The target was the chemotaxis protein CheW from Clostridium, possibly a single domain of it: MKKVLTFYLGQTLFGIELDLVKEITRNIEYTSVFGAKNYIKGLMNLRGNIITIFDLSAIVGEECNKENIRTKCVVLKSNFEDSDNIGFLVDKTGEVIDVKEEDFCELPQNTGESKGKYISSVINLEKEFLRMLNLRRIYNIETLEGMNK

The starting binder was a 79-residue minibinder: HPDRAERRARALLARVRRLLAPIEDPDYVIRNRIDLGGITLEYEYEPAGARWVVRFRDDAGRPRTIEYRETPEEIRRRQ

Co-folded model of the target and the binder:
């Protein structure tokens, strides 16, 4: 069993393993960085720590976000000791659920340019599908998006 | 020991440099002001000269300026 934090972007339900989450905060204020890559929303100062805010909707594909307002920021644990802290804004959090490890079906990692390469698995819940984020690819998004040179 | 505001400004500049999209037009100067909870950083980047100019206020509240030119290797690594 793994615990999964669920959350919404628009009407689409996403999940991340709870072990990867540092905190969830109602602080959603950030400062944009002009000229930044299109998946960067900006920077947030959280109690003296600078968090890079990713535009998760841009990373995982186009979802309608005009019907909802970002209410929370999910801050991730650092993947490396000196790496930048990252986070993303969500419309709302869902329940923390238990998911059986056998229900984490690996999706084929796309060889194309699809936004689906940032989703590691899709889990069928009673009322909806849960899309699990592929954080390894998200952490490496600069490498993945820039390797065409 | 370096000034705390200067250390933060340099760290923030390094973060901003990692976040920039590739710039194809050498005449396209980027100018920005970042306000982050008591830290104000103004910067501009001139791609033609790979030149950064960063302005902030030090711990005493005095205006400071840092200039930095990227090497060709640093530019290639960022892209």
């Amino acid at each position: 069993m793994k615990k999964v934090l669920t959350f919404y972007l628009g009407q689409t339900l996403f999940g991340i393993e709870l072990d990867l989450v540092k905190e969830i905060t109602r602080n959603i204020e950030y400062t944009s960085v002009f000229g930044a890559k299109n998946y960067i929303k900006g920077l947030m100062n959280l109690r003296g720590n600078i968090i890079t805010i990713f535009d998760l909707s841009a990373i995982v594909g186009e979802e309608c976000n005009k019907e909802n307002i970002r209410t929370k920021c999910v801050v991730l644990k650092s993947n490396f000791e000196d790496s930048d802290n990252i986070g993303f804004l969500v419309d709302k959090t869902g329940e923390v659920i238990d998911v059986k490890e056998e229900d984490f079906c690996e999706l084929p990692q796309n060889t194309g340019e699809s936004k689906g390469k940032y989703i590691s698995s899709v889990i069928n819940l009673e009322k909806e599908f849960l899309r699990m984020l592929n954080l390894r690819r998200i952490y490496n998004i600069e490498t993945l998006e820039g390797m065409n040179k | 020991h370096p000034d705390r505001a200067e250390r933060r400004a340099r760290a923030l500049l390094a973060r901003v440099r990692r976040l920039l999209a590739p710039i194809e037009d050498p005449d396209y100067v980027i100018r920005n002001r970042i306000d982050l909870g008591g830290i104000t950083l103004e910067y501009e980047y001139e791609p033609a000269g790979a030149r950064w100019v960063v302005r902030f206020r030090d711990d005493a509240g005095r205006p400071r300026t840092i200039e930095y030119r990227e090497t060709p290797e640093e530019i290639r690594r960022r892209q």

The site on CheW comprised a loop running from Thr31 to Ile40, a largely hydrophobic strand surface around Leu43, Ile50 and Thr52, and the acidic Asp82, Asp84 and Glu142. The binder faced it with its first helix, the following loop and two strands. Every structure and binding effect described here was a computational prediction, not a measurement. Each round was built on the current lead and compared with it, beginning with the starting design.

Round 1 tried Arg15Lys + Asn32His. The binder's helical Arg15 had packed against CheW's Leu43, Ile50 and Asp84, hydrogen-bonded to Thr52 and the Ile50 backbone, and formed a salt bridge with Asp84. Asn32, on the first strand, had rested on the target's Phe34. The pair was predicted to impair binding. Lys15 kept the salt bridge and Thr52 bond but lost the backbone bond and some packing, while His32 added contacts with Ser32 and Val33. A single amine probably could not bridge as many partners as arginine's guanidinium.

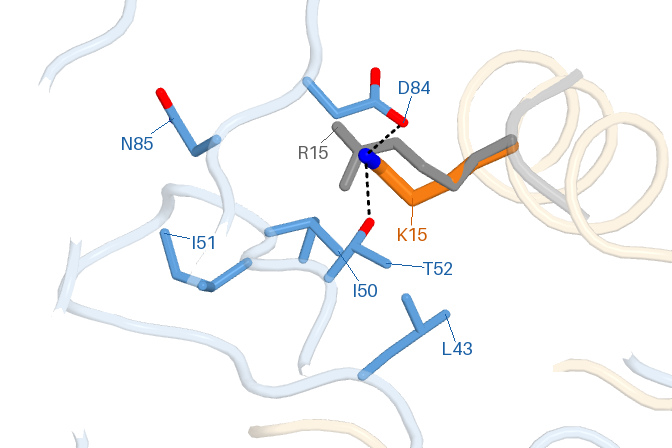
Arg15Lys near the target's Leu43, Ile50, Thr52 and Asp84, with the old side chain gray, the new one orange and target residues blue. Dashes in these pictures mark polar contacts in a single prediction; a bond that most other predictions lack is treated as absent in the text.

Round 2 combined Leu20Arg + Tyr43Phe. Leu20, in the binder's loop, had packed on CheW's Gly35 and made a backbone hydrogen bond to Lys37. Tyr43, on the second strand, had bonded to the backbone of Phe34. By the model, this variant was far less likely to bind. Arg20 only grazed the target loop, and Phe43, lacking a hydroxyl, made no lasting contact, although the binder's Asn32 now bonded to the Phe34 backbone. A positive charge beside Lys37 may have been unwelcome.

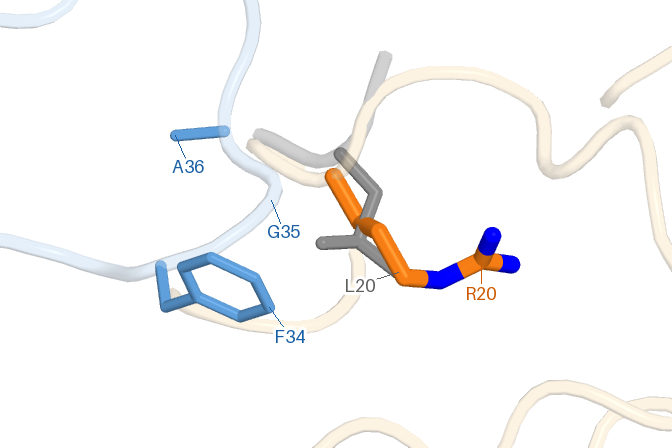
Leu20Arg beside the target's Phe34, Gly35 and Ala36.

In round 3, Leu12Ala + Tyr28Phe changed a helix residue that had brushed CheW's Leu43 and a loop residue that had lain against Phe34. Predicted binding was impaired. Phe28 preserved the packing, while Ala12 had no steady contact. So small a loss explained little, though alanine may have supported the binder's helix less well.

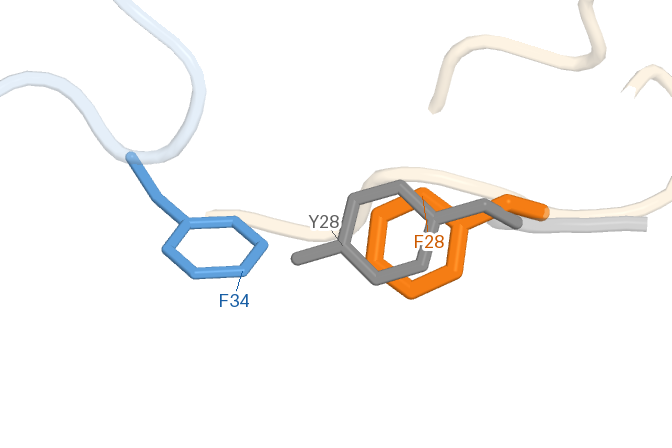
Tyr28Phe next to the target's Phe34.

Round 4 made Arg18Val + Leu19Arg in the helix. Arg18 had formed a salt bridge with CheW's Asp84, Leu19 had packed on Ile40, Leu43 and Thr52, and both had bonded to Lys37 through their backbones. The substitutions were predicted to impair binding severely. Val18 lost both its interactions. Arg19 reached Asp84 and Glu142 but left Leu43, and the binder's Arg15 lost its packing on Leu43 and Ile50. The new salt bridges apparently could not make up for these losses and for a charge in a hydrophobic spot.

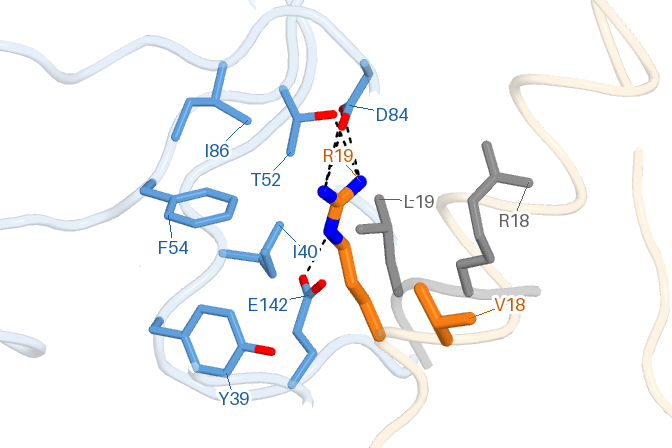
Arg18Val + Leu19Arg among the target's Ile40, Thr52, Asp84 and Glu142.

Round 5 paired Arg18His + Ile34Ala, replacing that same partner of Asp84 and a strand residue that had only skimmed CheW's Thr31 to Val33 and Leu43. The model made binding much less likely. His18 kept the Lys37 bond but traded the salt bridge for a hydrogen bond to Glu142. Ala34 packed on Thr31, and the binder's Leu36 shifted from Ile50 to Thr31. Both replacements of Arg18 had given up its Asp84 bridge, a plausible shared cause, though neither was tested alone.

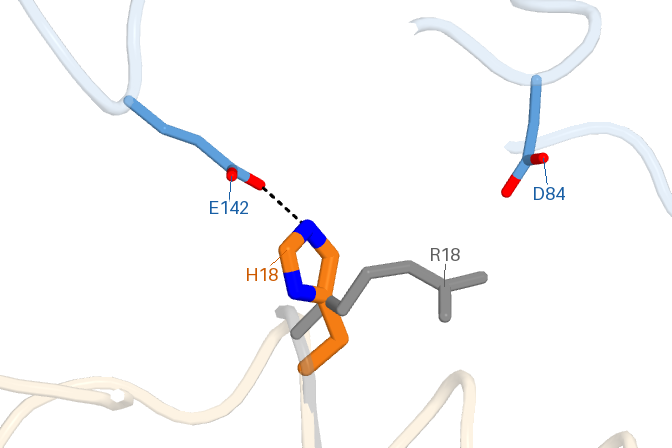
Arg18His with the target's Asp84 and Glu142.

Round 6 introduced Leu19Met + Leu20Tyr, at the leucines that had covered CheW's Ile40, Leu43, Thr52 and Gly35. Predicted binding was essentially unchanged, and the starting design remained the current lead. Met19 kept leucine's contacts and added Val33. Tyr20 lay along Val33 to Ala36 and bonded to the Phe34 backbone, but backbone bonds from the binder's positions 20 and 21 disappeared. Large uncharged side chains seemed acceptable here, with gains perhaps offsetting losses.

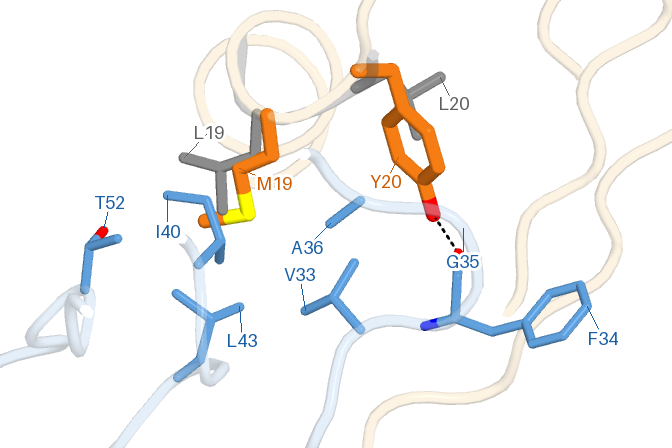
Leu19Met + Leu20Tyr against the target's Val33 to Ala36, Ile40, Leu43 and Thr52.

Round 7, Tyr28Phe + Tyr43Phe, removed the hydroxyls from two tyrosines, one packing on CheW's Phe34 and the other bonding to its backbone. By the model, the variant was about as likely to bind as the current lead. Phe28 still packed, and the binder's Asn32 again took over the backbone bond. This tolerance pointed toward Leu20Arg in round 2 and Leu12Ala in round 3 as the costly substitutions.

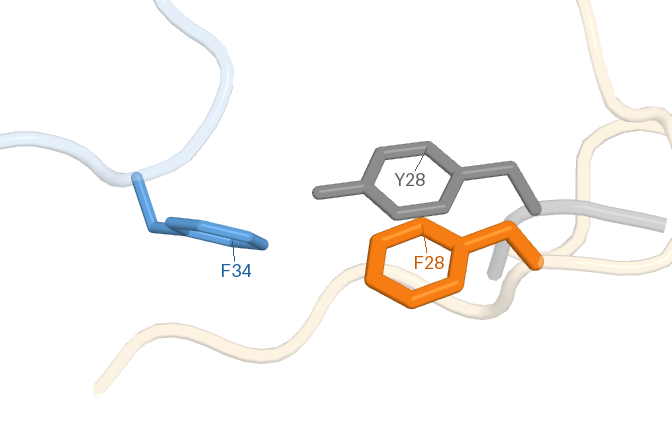
Tyr28Phe alongside the target's Phe34.

Round 8 tested Tyr28Lys + Ile34Leu, exchanging the ring on CheW's Phe34 and the isoleucine in light contact around Thr31. The pair was predicted to improve binding, and both were carried into the current lead. Lys28 had no steady contact, and Leu34 packed on Thr31. The binder's Asn32 bonded to the Ser32 backbone, and Leu36 moved from Ile50 to Thr31. Leucine may have seated the strand better, but the same shifts had appeared with Ala34 in round 5, so contacts alone did not explain the gain.

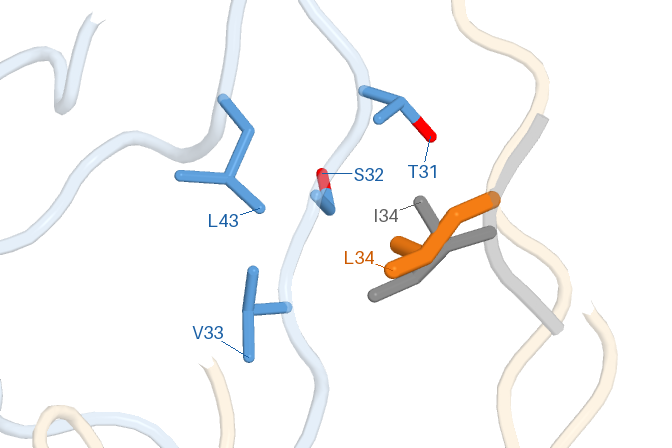
Ile34Leu near the target's Thr31, Ser32, Val33 and Leu43.

Round 9 applied Arg31Lys + Asp35Gly to strand residues that had only grazed CheW's Phe34 and Thr31, respectively. The variant was less likely to bind, by the model. Both contacts stayed marginal, but the binder's Leu36 returned from Thr31 to Ile50 and lost its backbone bond to Asn45. Glycine's flexibility may have loosened the strand.

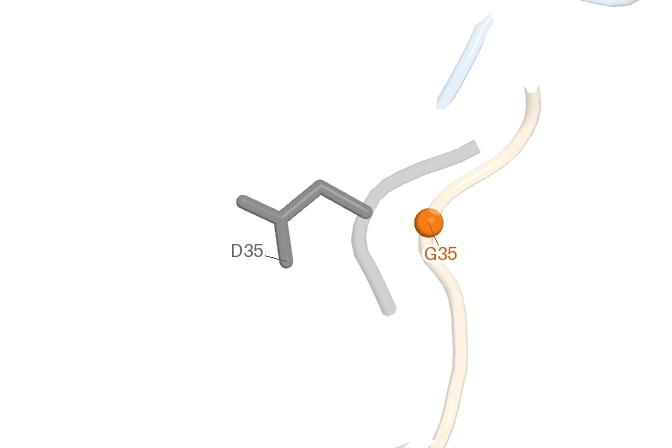
Asp35Gly, with no target residue close enough to draw.

In round 10 came Arg15Leu + Ile30Leu. Arg15 had linked CheW's Leu43, Ile50 and Asp84, and Ile30, on the first strand, had packed on Phe34. A large impairment of binding was predicted. The binder adopted a different pose, with Leu15 on Thr31 and Leu43 and Leu30 making no steady contact. Leucine could supply neither the salt bridge nor the hydrogen bond that had probably fixed the helix in place.

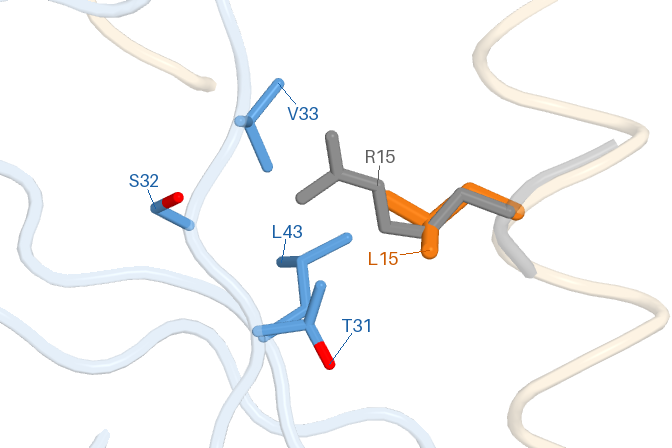
Arg15Leu near the target's Thr31 to Val33 and Leu43, with the old binder laid onto the new pose.

Round 11 made His1Gln + Ala14Asp, at the binder's N-terminus and in its helix, where neither residue had steadily touched CheW. The model predicted no appreciable change in binding, and the pair was not kept. The new residues also stayed clear of the target, which probably explained the tolerance.

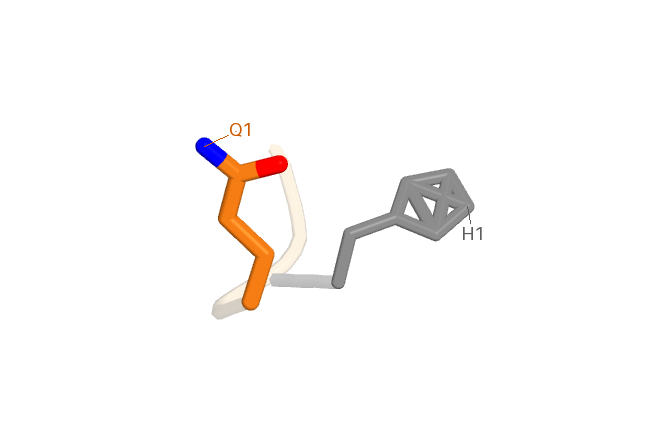
His1Gln, with the old binder laid onto the new pose and no target residue near enough to draw.

Round 12 tried His1Gln + Glu46Ser, the latter on the second strand; neither old residue had a steady target contact. By the model, this design was more likely to bind, and it became the current lead with both substitutions. Neither new residue engaged CheW. Elsewhere, the binder's Leu34 gained Val33 and Leu36 moved from Thr31 to Ile50, while Arg15 lost Leu43 and Asn32 its Ser32 bond. Round 11 suggested that Glu46Ser was the likelier contributor, but any effect was indirect and the contacts left it unexplained.

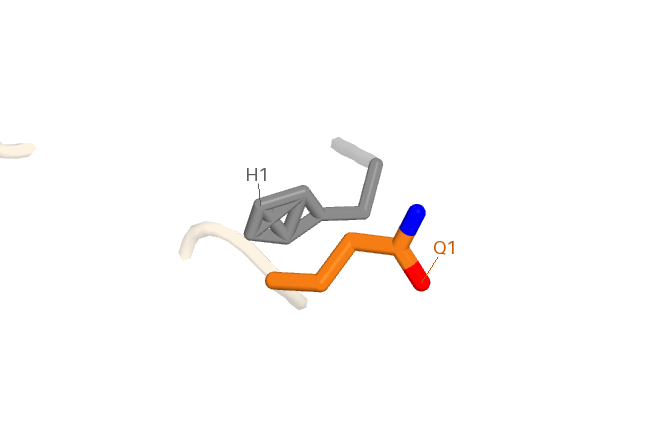
His1Gln, with the old binder overlaid on the new pose and no target residue within drawing range.

Round 13 combined Arg15Glu + Leu19Met. Arg15 had held CheW's Ile50 and Asp84, while Leu19 had packed on Ile40 and Thr52 and bonded to Lys37. The pair was predicted to impair binding drastically. The model could not place the binder with confidence, so no new contacts could be assigned. Since Met19 had been tolerated in round 6, the likely cause was a negative charge facing Asp84 in place of a salt bridge.

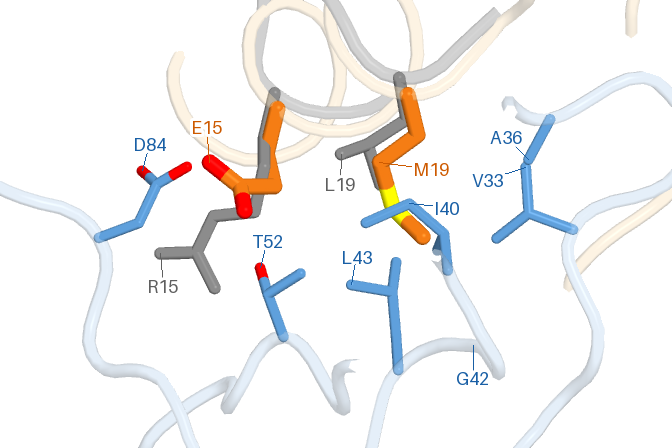
Arg15Glu + Leu19Met laid onto the earlier design's pose, near the target's Ile40, Leu43, Thr52 and Asp84.

Round 14 introduced Val16Ile + Tyr43Leu. The helical Val16 had just reached CheW's Val33 and Leu43, and Tyr43 had bonded to the Phe34 backbone. Predicted binding held roughly level, and the current lead stayed. Ile16 packed on both hydrophobic residues, Leu43 of the binder made no steady contact, and Asn32 once more supplied the backbone bond. Lost packing, by Leu34 on the target's Val33 and Leu36 on Asn45, may have cancelled any gain.

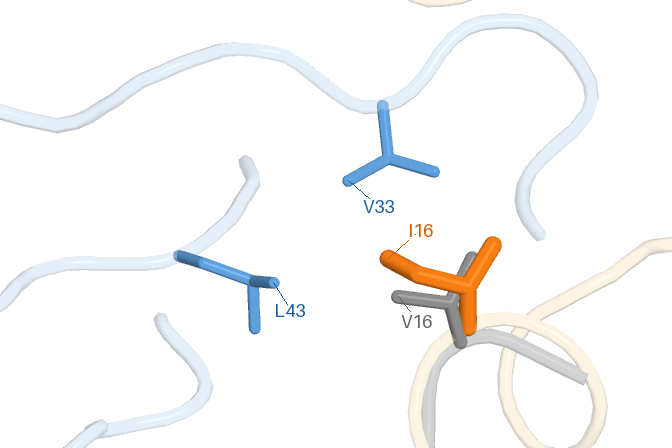
Val16Ile against the target's Val33 and Leu43.

Round 15, Leu19Ala + Arg31Tyr, replaced the leucine on CheW's Ile40 and Thr52 and the arginine at the edge of Phe34. The model rated binding less likely. Ala19 kept the backbone bond to Lys37 but none of the packing, and Tyr31 remained peripheral. Alanine was probably too small to cover a patch that leucine and methionine had both filled.

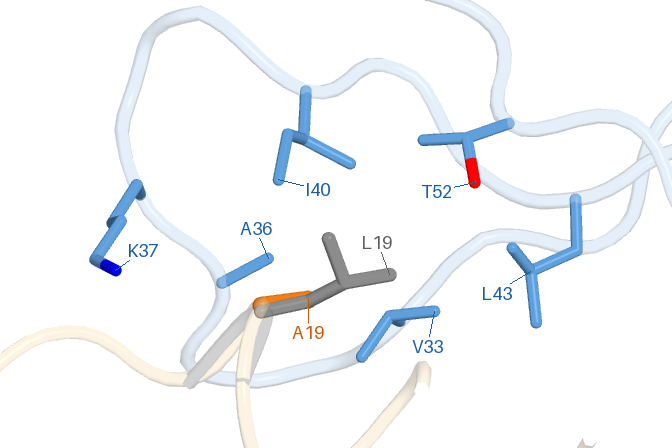
Leu19Ala facing the target's Lys37, Ile40, Leu43 and Thr52.

Round 16 made Arg15Asn + Leu20Thr, changing the partner of CheW's Ile50 and Asp84 and the loop residue on Gly35 and Lys37. These substitutions were predicted to impair binding. Asn15 bonded only to Thr52, and Thr20 kept Gly35 but lost the Lys37 bond. A new salt bridge from the binder's Arg18 to Glu142 apparently did not compensate for a short, neutral residue at position 15.

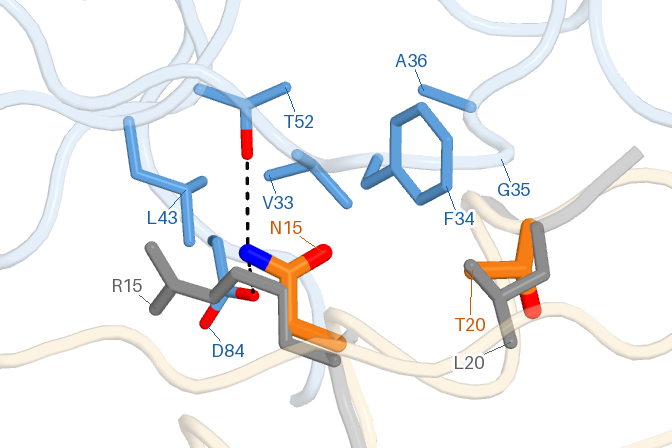
Arg15Asn + Leu20Thr near the target's Gly35, Leu43, Thr52 and Asp84.

The best design overall was that of round 12, carrying His1Gln + Tyr28Lys + Ile34Leu + Glu46Ser. By the model, it was far more likely to bind than the starting design, and its confidently predicted interface included a salt bridge from the binder's Arg7 to CheW's Asp82.

Its sequence was: QPDRAERRARALLARVRRLLAPIEDPDKVIRNRLDLGGITLEYEYSPAGARWVVRFRDDAGRPRTIEYRETPEEIRRRQ

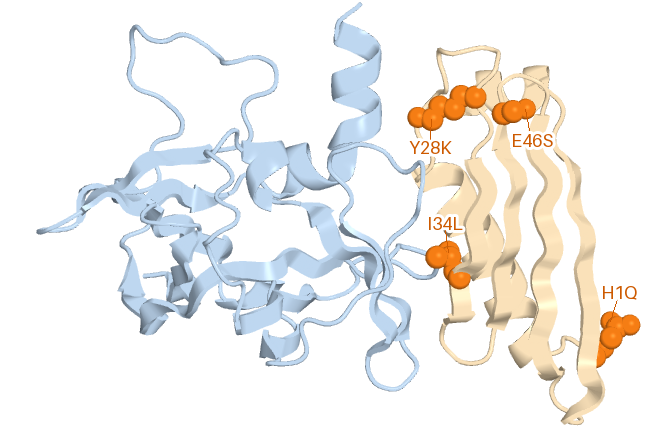
The final complex, with the target pale blue, the binder pale orange and side chains that differ from the start as orange spheres.

Although substitutions were only tested in pairs, the predictions consistently favored arginine at binder position 15, spanning CheW's Ile50 backbone and Asp84, and at position 18, also reaching Asp84. They favored a sizeable hydrophobic residue at 19, leucine or methionine, over Ile40 and Thr52, and a large uncharged one at 20, against Gly35. The backbone of binder residues 18 to 21 held the target's loop at Gly35 and Lys37. On the first strand, the best design placed Ile30 and Asn32 on Phe34, Leu34 on Thr31 and Val33, and Leu36 on Leu43, Asn45 and Ile50. A ring at 28 appeared dispensable, as did Tyr43 when Asn32 could take over its bond. The predictions argued against replacing either key arginine, especially with an acidic or hydrophobic residue, against arginine at 19 or 20, and, more tentatively, against alanine at 12 or 19 and glycine at 35.